The target was an acetyltransferase from Idiomarina xiamenensis.

Target sequence: MVTTPRDWQIDVVGEPQQSDLEQLRRGLRQYNDEQAGSWPRQELACFVRAEDGRVLGGVYGRITFAWLHVEWLWVGAELRGQGIASDLLKRLEQHAKEHLQASNGYLETASFQALGFYKKQGYQVFGQLDDMPPGHSCYFLKKAL

Starting binder: MSKSKLLIIVIIYKTYDEDGNLIEEHIYEFSRGGIQYDIYIKYDKDGNIIEMTVKAERRKKSQ

Backbone model:
């Protein structure tokens, strides 16, 4: 049996080239810019440090279509119970709103992480994935900044 | 017996261009003496600093 050669092919790769991934990212970005306008890639963090520069806690996020996505929040054991995580998050939120034009924030957290903490900070659950990881749930939360 | 020492709060924001190059950075640092540092840095596409502004102010008391 003879088949006609194709002008293109589809492959699955386990170790994609960075230049190929970059072309994919640029194509998506061009389409998104056409649909929703250009949105700069921005990130922000708030750290609490010892005088020697050591990071004792922090919060990290990115701006996605004018939303603050809070990705990481951690406070070392020696600083817990002192309101520092709340202070870090509030500072991140304030700066995202005032300087990076974010009107809303969102995040996800596992049932064993910090759901209660984020609820106290005014975040509200709007979605849930069960068994992520198995035996636990992942909650998606949002807040108007 | 450890001593509670003053903690430094640092806030950093970064902006990147379409190619992933860092083009702009803001750093706010709050020192123990109540001094706030506000640092703005702008970069060219090769990573060279082309603008840098440093302000230092005594932090006002909040209500």
């Amino acid at each position: 049996m003879v088949t006609t050669p194709r002008d293109w092919q589809i492959d699955v790769v386990g170790e994609p080239q960075q230049s190929d991934l970059e072309q994919l990212r640029r194509g998506l970005r061009q389409y998104n810019d056409e649909q929703a306008g250009s949105w700069p890639r921005q990130e922000l963090a708030c750290f609490v440090r010892a005088e020697d520069g050591r990071v004792l806690g922090g919060v990290y996020g990115r701006i996605t279509f004018a939303w603050l996505h809070v990705e990481w929040l951690w406070v070392g054991a020696e600083l817990r119970g002192q309101g520092i995580a709340s202070d870090l998050l509030k500072r991140l939120e304030q700066h995202a709103k005032e300087h990076l034009q974010a009107s809303n924030g969102y995040l996800e957290t596992a049932s064993f992480q910090a759901l209660g903490f984020y609820k106290k900070q005014g975040y509200q659950v709007f979605g849930q994935l069960d068994d992520m990881p198995p035996g636990h749930s992942c909650y998606f939360l949002k807040k108007a900044l | 017996m450890s001593k509670s020492k003053l903690l430094i709060i640092v806030i950093i924001y970064k902006t990147y261009d379409e190619d992933g190059n860092l083009i702009e950075e803001h750093i706010y640092e709050f020192s123990r003496g109540g001094i706030q540092y506000d640092i703005y840095i702008k970069y060219d596409k090769d990573g060279n600093i082309i603008e840098m502004t440093v302000k230092a102010e005594r932090r006002k008391k909040s209500q």

Every structure and binding outcome here was computed, and none was measured.

The first variant was I12Y+Y28F+F30L. In the starting binder, I12 lay against target F47, Y28 rested on target H95, and F30 grazed target R91. The swaps were predicted to destabilize the complex and were dropped. Binder Y12 kept its backbone hydrogen bond to target A45, but those side-chain contacts disappeared, as did a hydrogen bond from binder Y13 to target H95. Looser packing was a plausible cause.

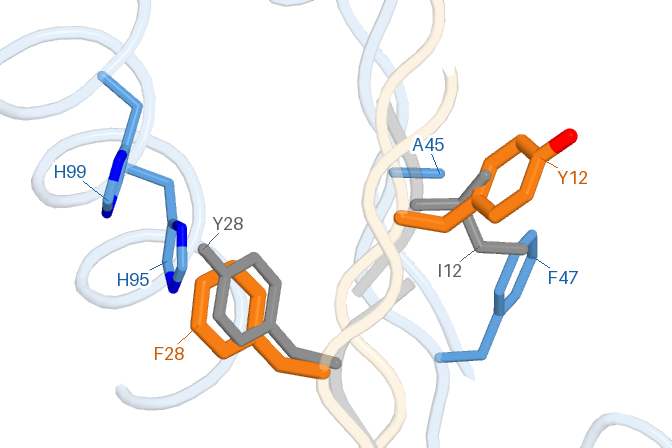
I12Y and Y28F near target A45, F47, H95 and H99, with old side chains gray, new ones orange and target residues blue. These views use one predicted model apiece and draw its polar contacts as dashes; the text follows the consensus of the predictions, so the two can differ.

K14L+Y16T changed two positions in the binder's first strand. K14 and Y16 made backbone hydrogen bonds to target E43 and R41, respectively, and the tyrosine also lay against both and hydrogen-bonded to E43. This variant was expected to be a far weaker binder than the start. Its placement on the target was too uncertain to read contacts from, though losing both the ring and a positive charge beside E43 may have mattered.

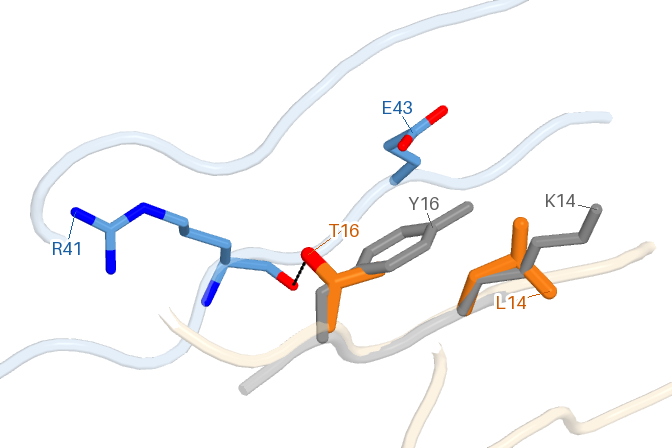
K14L and Y16T beside target R41 and E43.

In Y16R+H26R+I27L, only binder Y16 had steady partners, target R41 and E43. The combination was expected to reduce affinity. Binder R16 held on to R41 but no longer engaged E43, while the other swapped positions still made no lasting contact. The lost E43 interaction may have contributed.

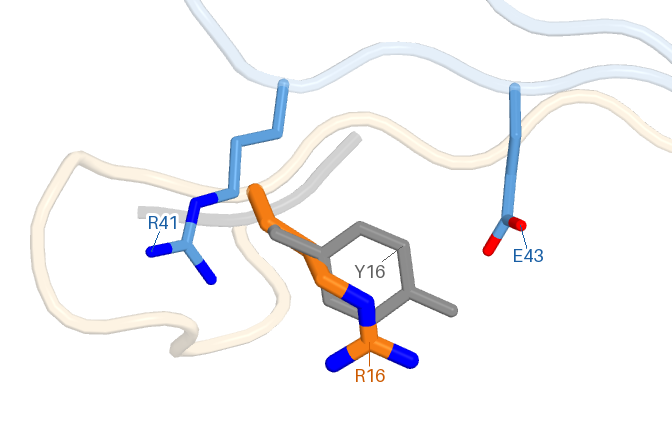
Y16R beside target R41 and E43.

L7W+I12F+K14Y put aromatic rings where the binder's side chains had touched target V48, F47 and E43, respectively. A weaker binder was predicted. W7 reached further, to target L56 and L79, and F12 added packing against target A45. However, Y14 kept only its backbone bond to E43, and binder I9 slipped off V48. The extra bulk apparently did not repay those losses.

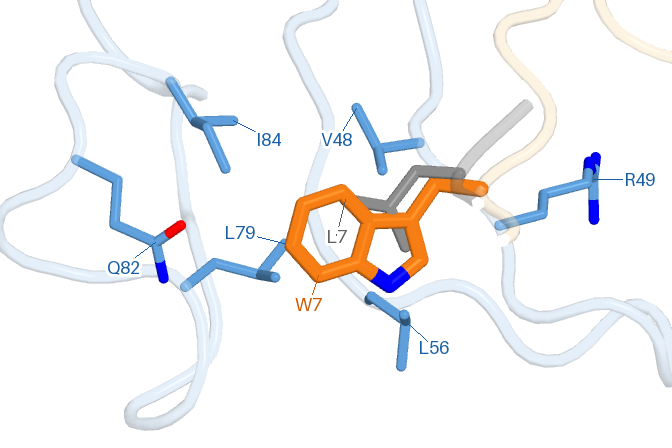
L7W among target V48, L56, L79 and I84.

Next came I8L+G20A+Y28H. Binder I8 paired through its backbone with target R49, G20 skimmed target R41, and Y28 leaned on target H95. Together the swaps were predicted to destabilize the complex. The backbone bond survived, but binder H28 lost H95, and binder L7 moved to target E51 as L6 took its place on target V48. Either the smaller ring or the shifted loop could have been responsible.

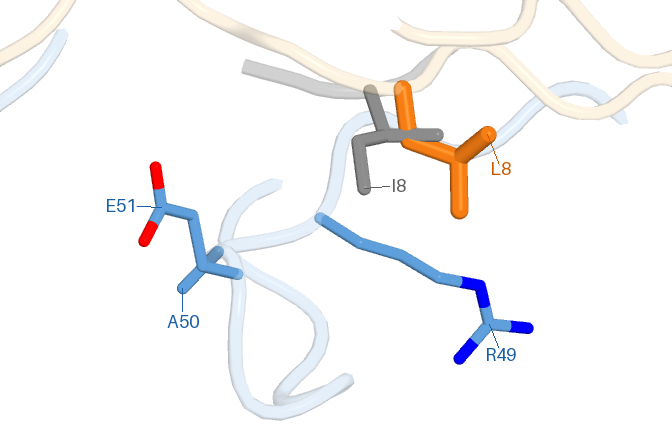
I8L near target R49, A50 and E51.

L6R+I12M+T15R replaced binder L6, which brushed target R49 and E51, I12, which sat on target F47, and T15, which hydrogen-bonded to target Q42. Affinity was expected to fall. R6 gained a salt bridge to E51 and M12 preserved the old contacts, but R15 lay against target P40 and Q42 without the hydrogen bond. Binder Y13 also parted from target H95. These losses seemed to outweigh the new charge pair.

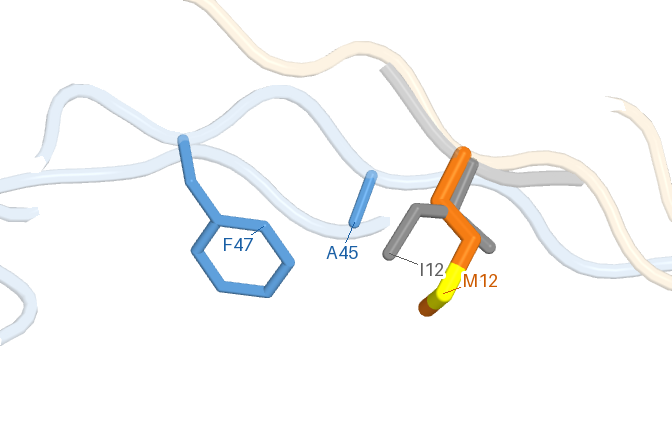
I12M beside target A45 and F47.

In I8L+I11T+Y13F, binder I8 had a backbone bond to target R49, and I11 touched target C46 and H95. Binder Y13 hydrogen-bonded to H95, nestling among it and target H99 and L100. The variant was expected to be a weaker binder. L8 and T11 kept their partners and F13 added target L44, but removing the tyrosine hydroxyl eliminated the H95 bond. That loss, or binder I9 leaving target V48, may have hurt.

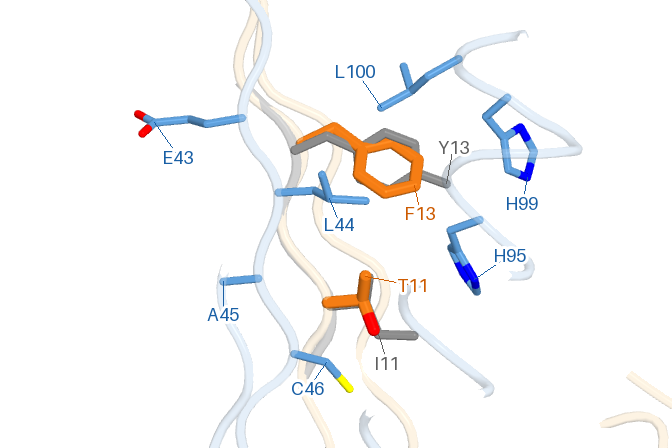
Y13F and I11T among target L44, C46, H95, H99 and L100.

T15L+Y16W+E18Q altered the binder's hydrogen-bond partners for target Q42 and E43, along with E18, whose negative charge lay near that of target D33. The set was expected to reduce affinity. Q18 traded that repulsion for a hydrogen bond and W16 still bonded to E43, but leucine could not replace the threonine's bond to Q42. Binder Y13 turned to Q42, abandoning target H95 and H99, which perhaps cancelled any benefit.

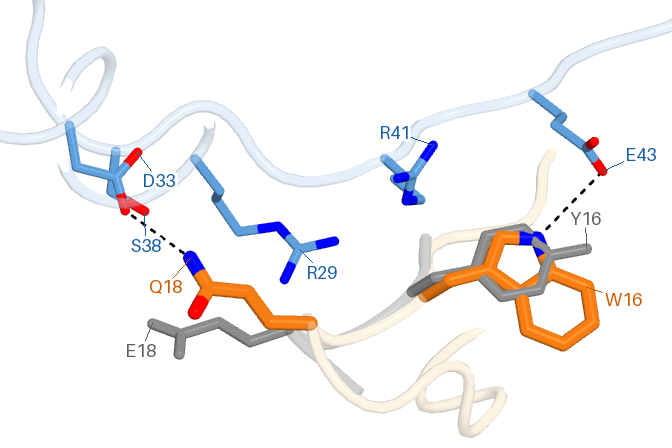
Y16W and E18Q near target R29, D33, R41 and E43.

V10I+T15I+Q63N involved binder V10, backbone-paired with target F47, T15, bonded to target Q42, and Q63, which had no steady partner. The complex was predicted to be less stable, so the start remained the best design so far. I10 and I15 gained contact with target R49 and L100, respectively, but the Q42 hydrogen bond vanished, as did the one from binder Y13 to target H95. Added nonpolar contact seemed a poor substitute.

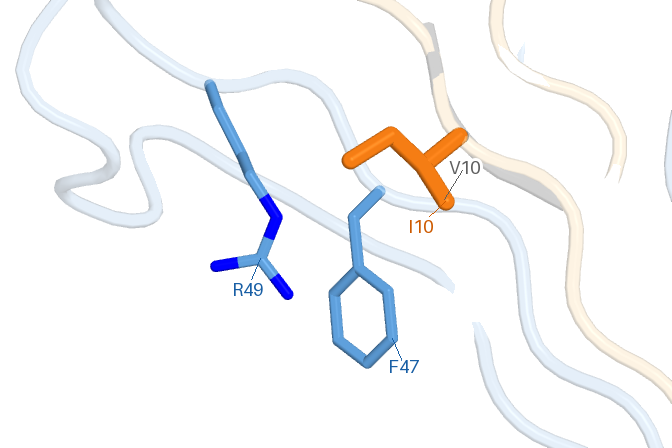
V10I beside target F47 and R49.

S4R+Y13Q changed an unengaged loop serine and the binder tyrosine lying among target H95, H99 and L100. This pair was expected to enhance affinity, and it became the best design so far. Q13 retained the H95 hydrogen bond and the L100 contact, while R4 only grazed target Q82. A flexible amide may have met the histidine more comfortably than the bulky ring, although neither swap was tested alone.

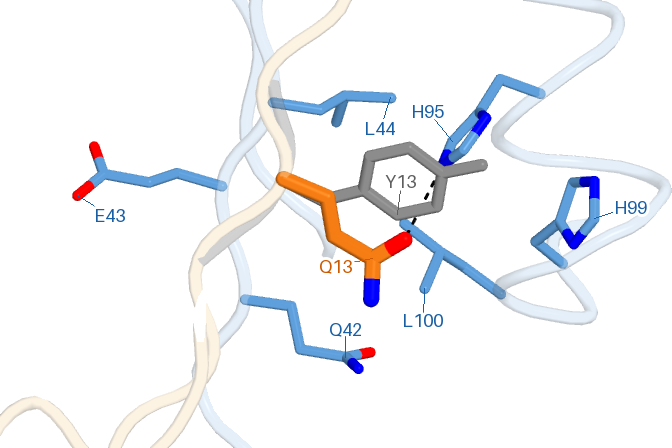
Y13Q among target L44, H95, H99 and L100.

R4S+Q13Y+K45E reversed both swaps, at binder R4 near target Q82 and Q13 on target H95 and L100, and changed binder K45, which lacked a steady partner. It was expected to be a weaker binder than the best design so far. The restored tyrosine regained its packing without the H95 hydrogen bond, and binder I9 lost target V48. This fitted a preference for glutamine, though K45E clouded the comparison.

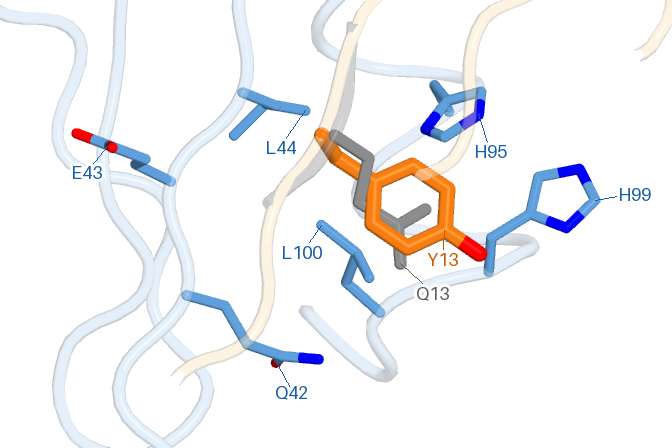
Q13Y among target L44, H95, H99 and L100.

S31M+R32P+K61P changed binder residues that had no lasting target contact at this stage, although R32 had formed a salt bridge with target E51 in the start. The swaps were predicted to stabilize the complex and were carried forward. The new residues made no steady contacts either, leaving the gain unexplained. Proline restricts the backbone, so stiffer loops were one possibility.

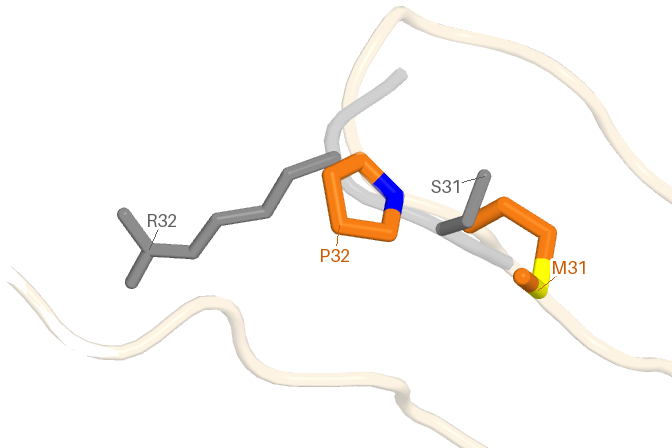
R32P and S31M, with no target residue near enough to draw.

V10I+Q13N enlarged the binder valine paired with target F47 and shortened the glutamine that reached target H95 and L100. Reduced affinity was expected. I10 again touched target R49. N13 stayed against H95 and L100, but its hydrogen bond went to the backbone of target E43 instead. Asparagine, one methylene shorter, may have been poorly placed to bond with the histidine.

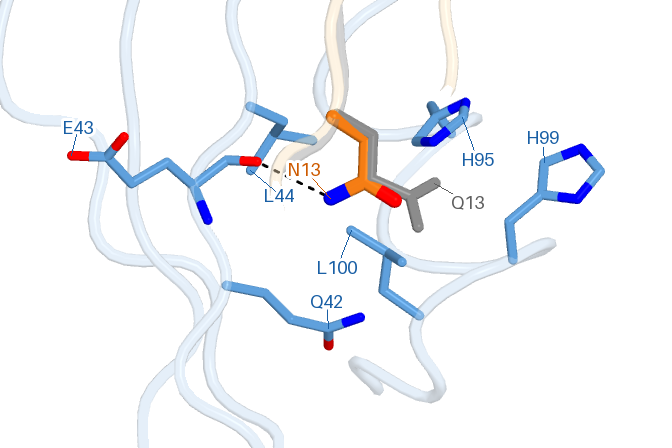
Q13N near target E43, H95 and L100.

Before L6F+I12R+K14E, binder L6 rested on target E51, I12 covered target F47, and K14 was backbone-paired with target E43. The variant was predicted to destabilize the complex. F6 kept its partner and the backbone bonds held, but R12 gave up F47. E14 put a negative charge beside E43, which lost its hydrogen bond to binder Y16. Repulsion and poorer hydrophobic packing were both likely costs.

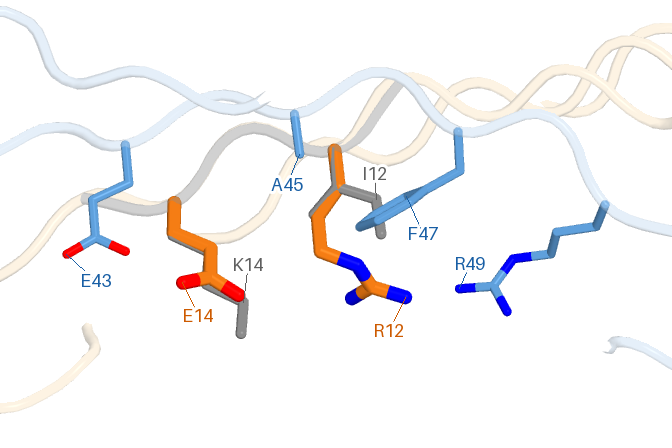
I12R and K14E near target E43, A45, F47 and R49.

R4S+Q13Y+Y16R replaced binder R4, by then without a steady partner, Q13 on target H95 and L100, and Y16 on target R41 and E43. A much weaker binder was expected. Y13 touched target L44, H99 and L100 but missed H95. R16 formed a salt bridge with E43 and kept its backbone bond, yet lost the ring's packing. Disturbing both sites at once might account for the size of the drop.

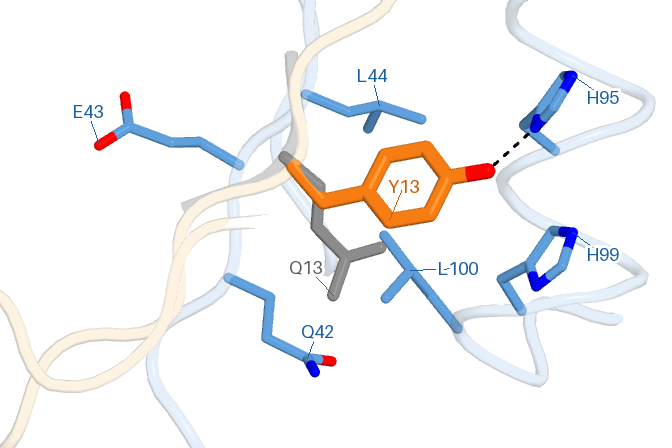
Q13Y near target L44, H95, H99 and L100.

I11T+Q13E+F30L altered binder I11, against target C46 and H95, Q13, against target H95 and L100, and F30, at the fringe of target R91. These swaps were expected to reduce affinity. E13 still hydrogen-bonded to H95 but lost L100, T11 lost C46, and L30 remained marginal. The H95 bond was apparently insufficient without the surrounding packing.

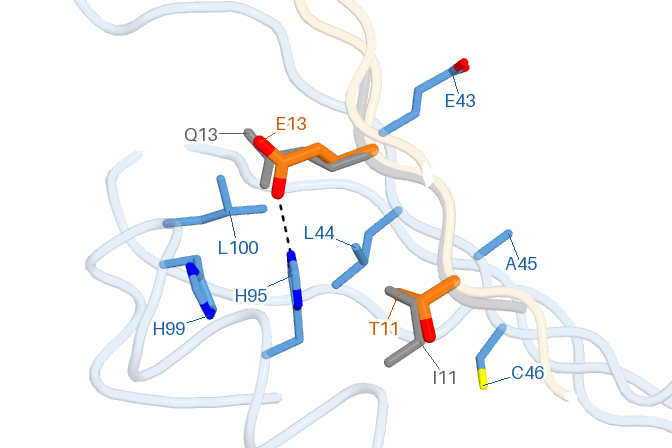
Q13E and I11T among target C46, H95 and L100.

In L6H+H26K+M52K, binder L6 lay against target E51, whereas H26 and M52 had no steady target contact. The variant was expected to be a stronger binder and was kept. H6 preserved the packing and added a hydrogen bond to E51, while neither lysine engaged the target steadily. A polar ring plausibly suited the carboxylate better than leucine, but its share of the gain was not isolated.

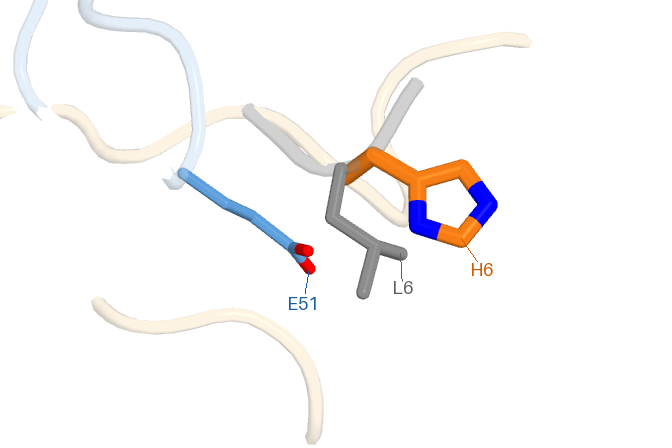
L6H beside target E51.

The overall best design carried S4R+L6H+Y13Q+H26K+S31M+R32P+M52K+K61P. It was expected to be a far stronger binder than the start, and its interface was modelled with confidence.

Final binder: MSKRKHLIIVIIQKTYDEDGNLIEEKIYEFMPGGIQYDIYIKYDKDGNIIEKTVKAERRKPSQ

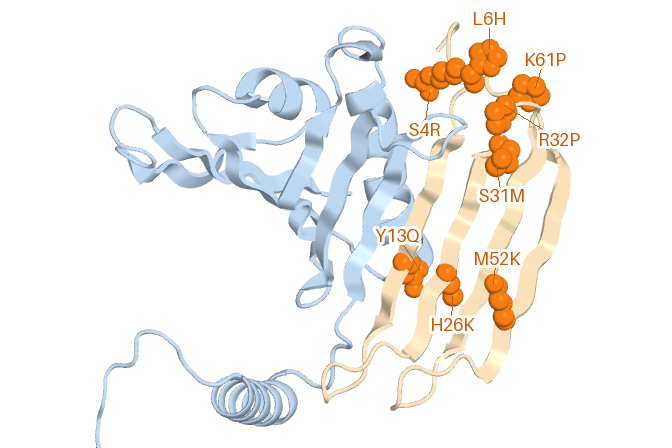
The final complex, with the target pale blue, the binder pale orange and side chains that differ from the start as orange spheres.

The predictions favored a binder strand running antiparallel to a target strand, with binder positions 8, 10, 12, 14 and 16 backbone-bonded to target R49, F47, A45, E43 and R41, respectively. Aliphatic binder side chains supported this pairing: L7 and I9 on target V48, I11 on target C46 and H95, and I12 on target F47. Polar sites favored residues that both packed and hydrogen-bonded, namely histidine at binder position 6 for target E51, glutamine at 13 for target H95 and L100, threonine at 15 for target Q42, and tyrosine at 16 for target R41 and E43. Binder Y28 also covered H95.

Because swaps always came in groups, the warnings were tentative. The predictions disfavored variants that replaced binder I12, T15, Y16 or Y28, put threonine at 11, shortened or charged Q13, or set an acid beside target E43. Extra bulk and new salt bridges did not improve predicted binding when established hydrogen bonds or packing were lost alongside them.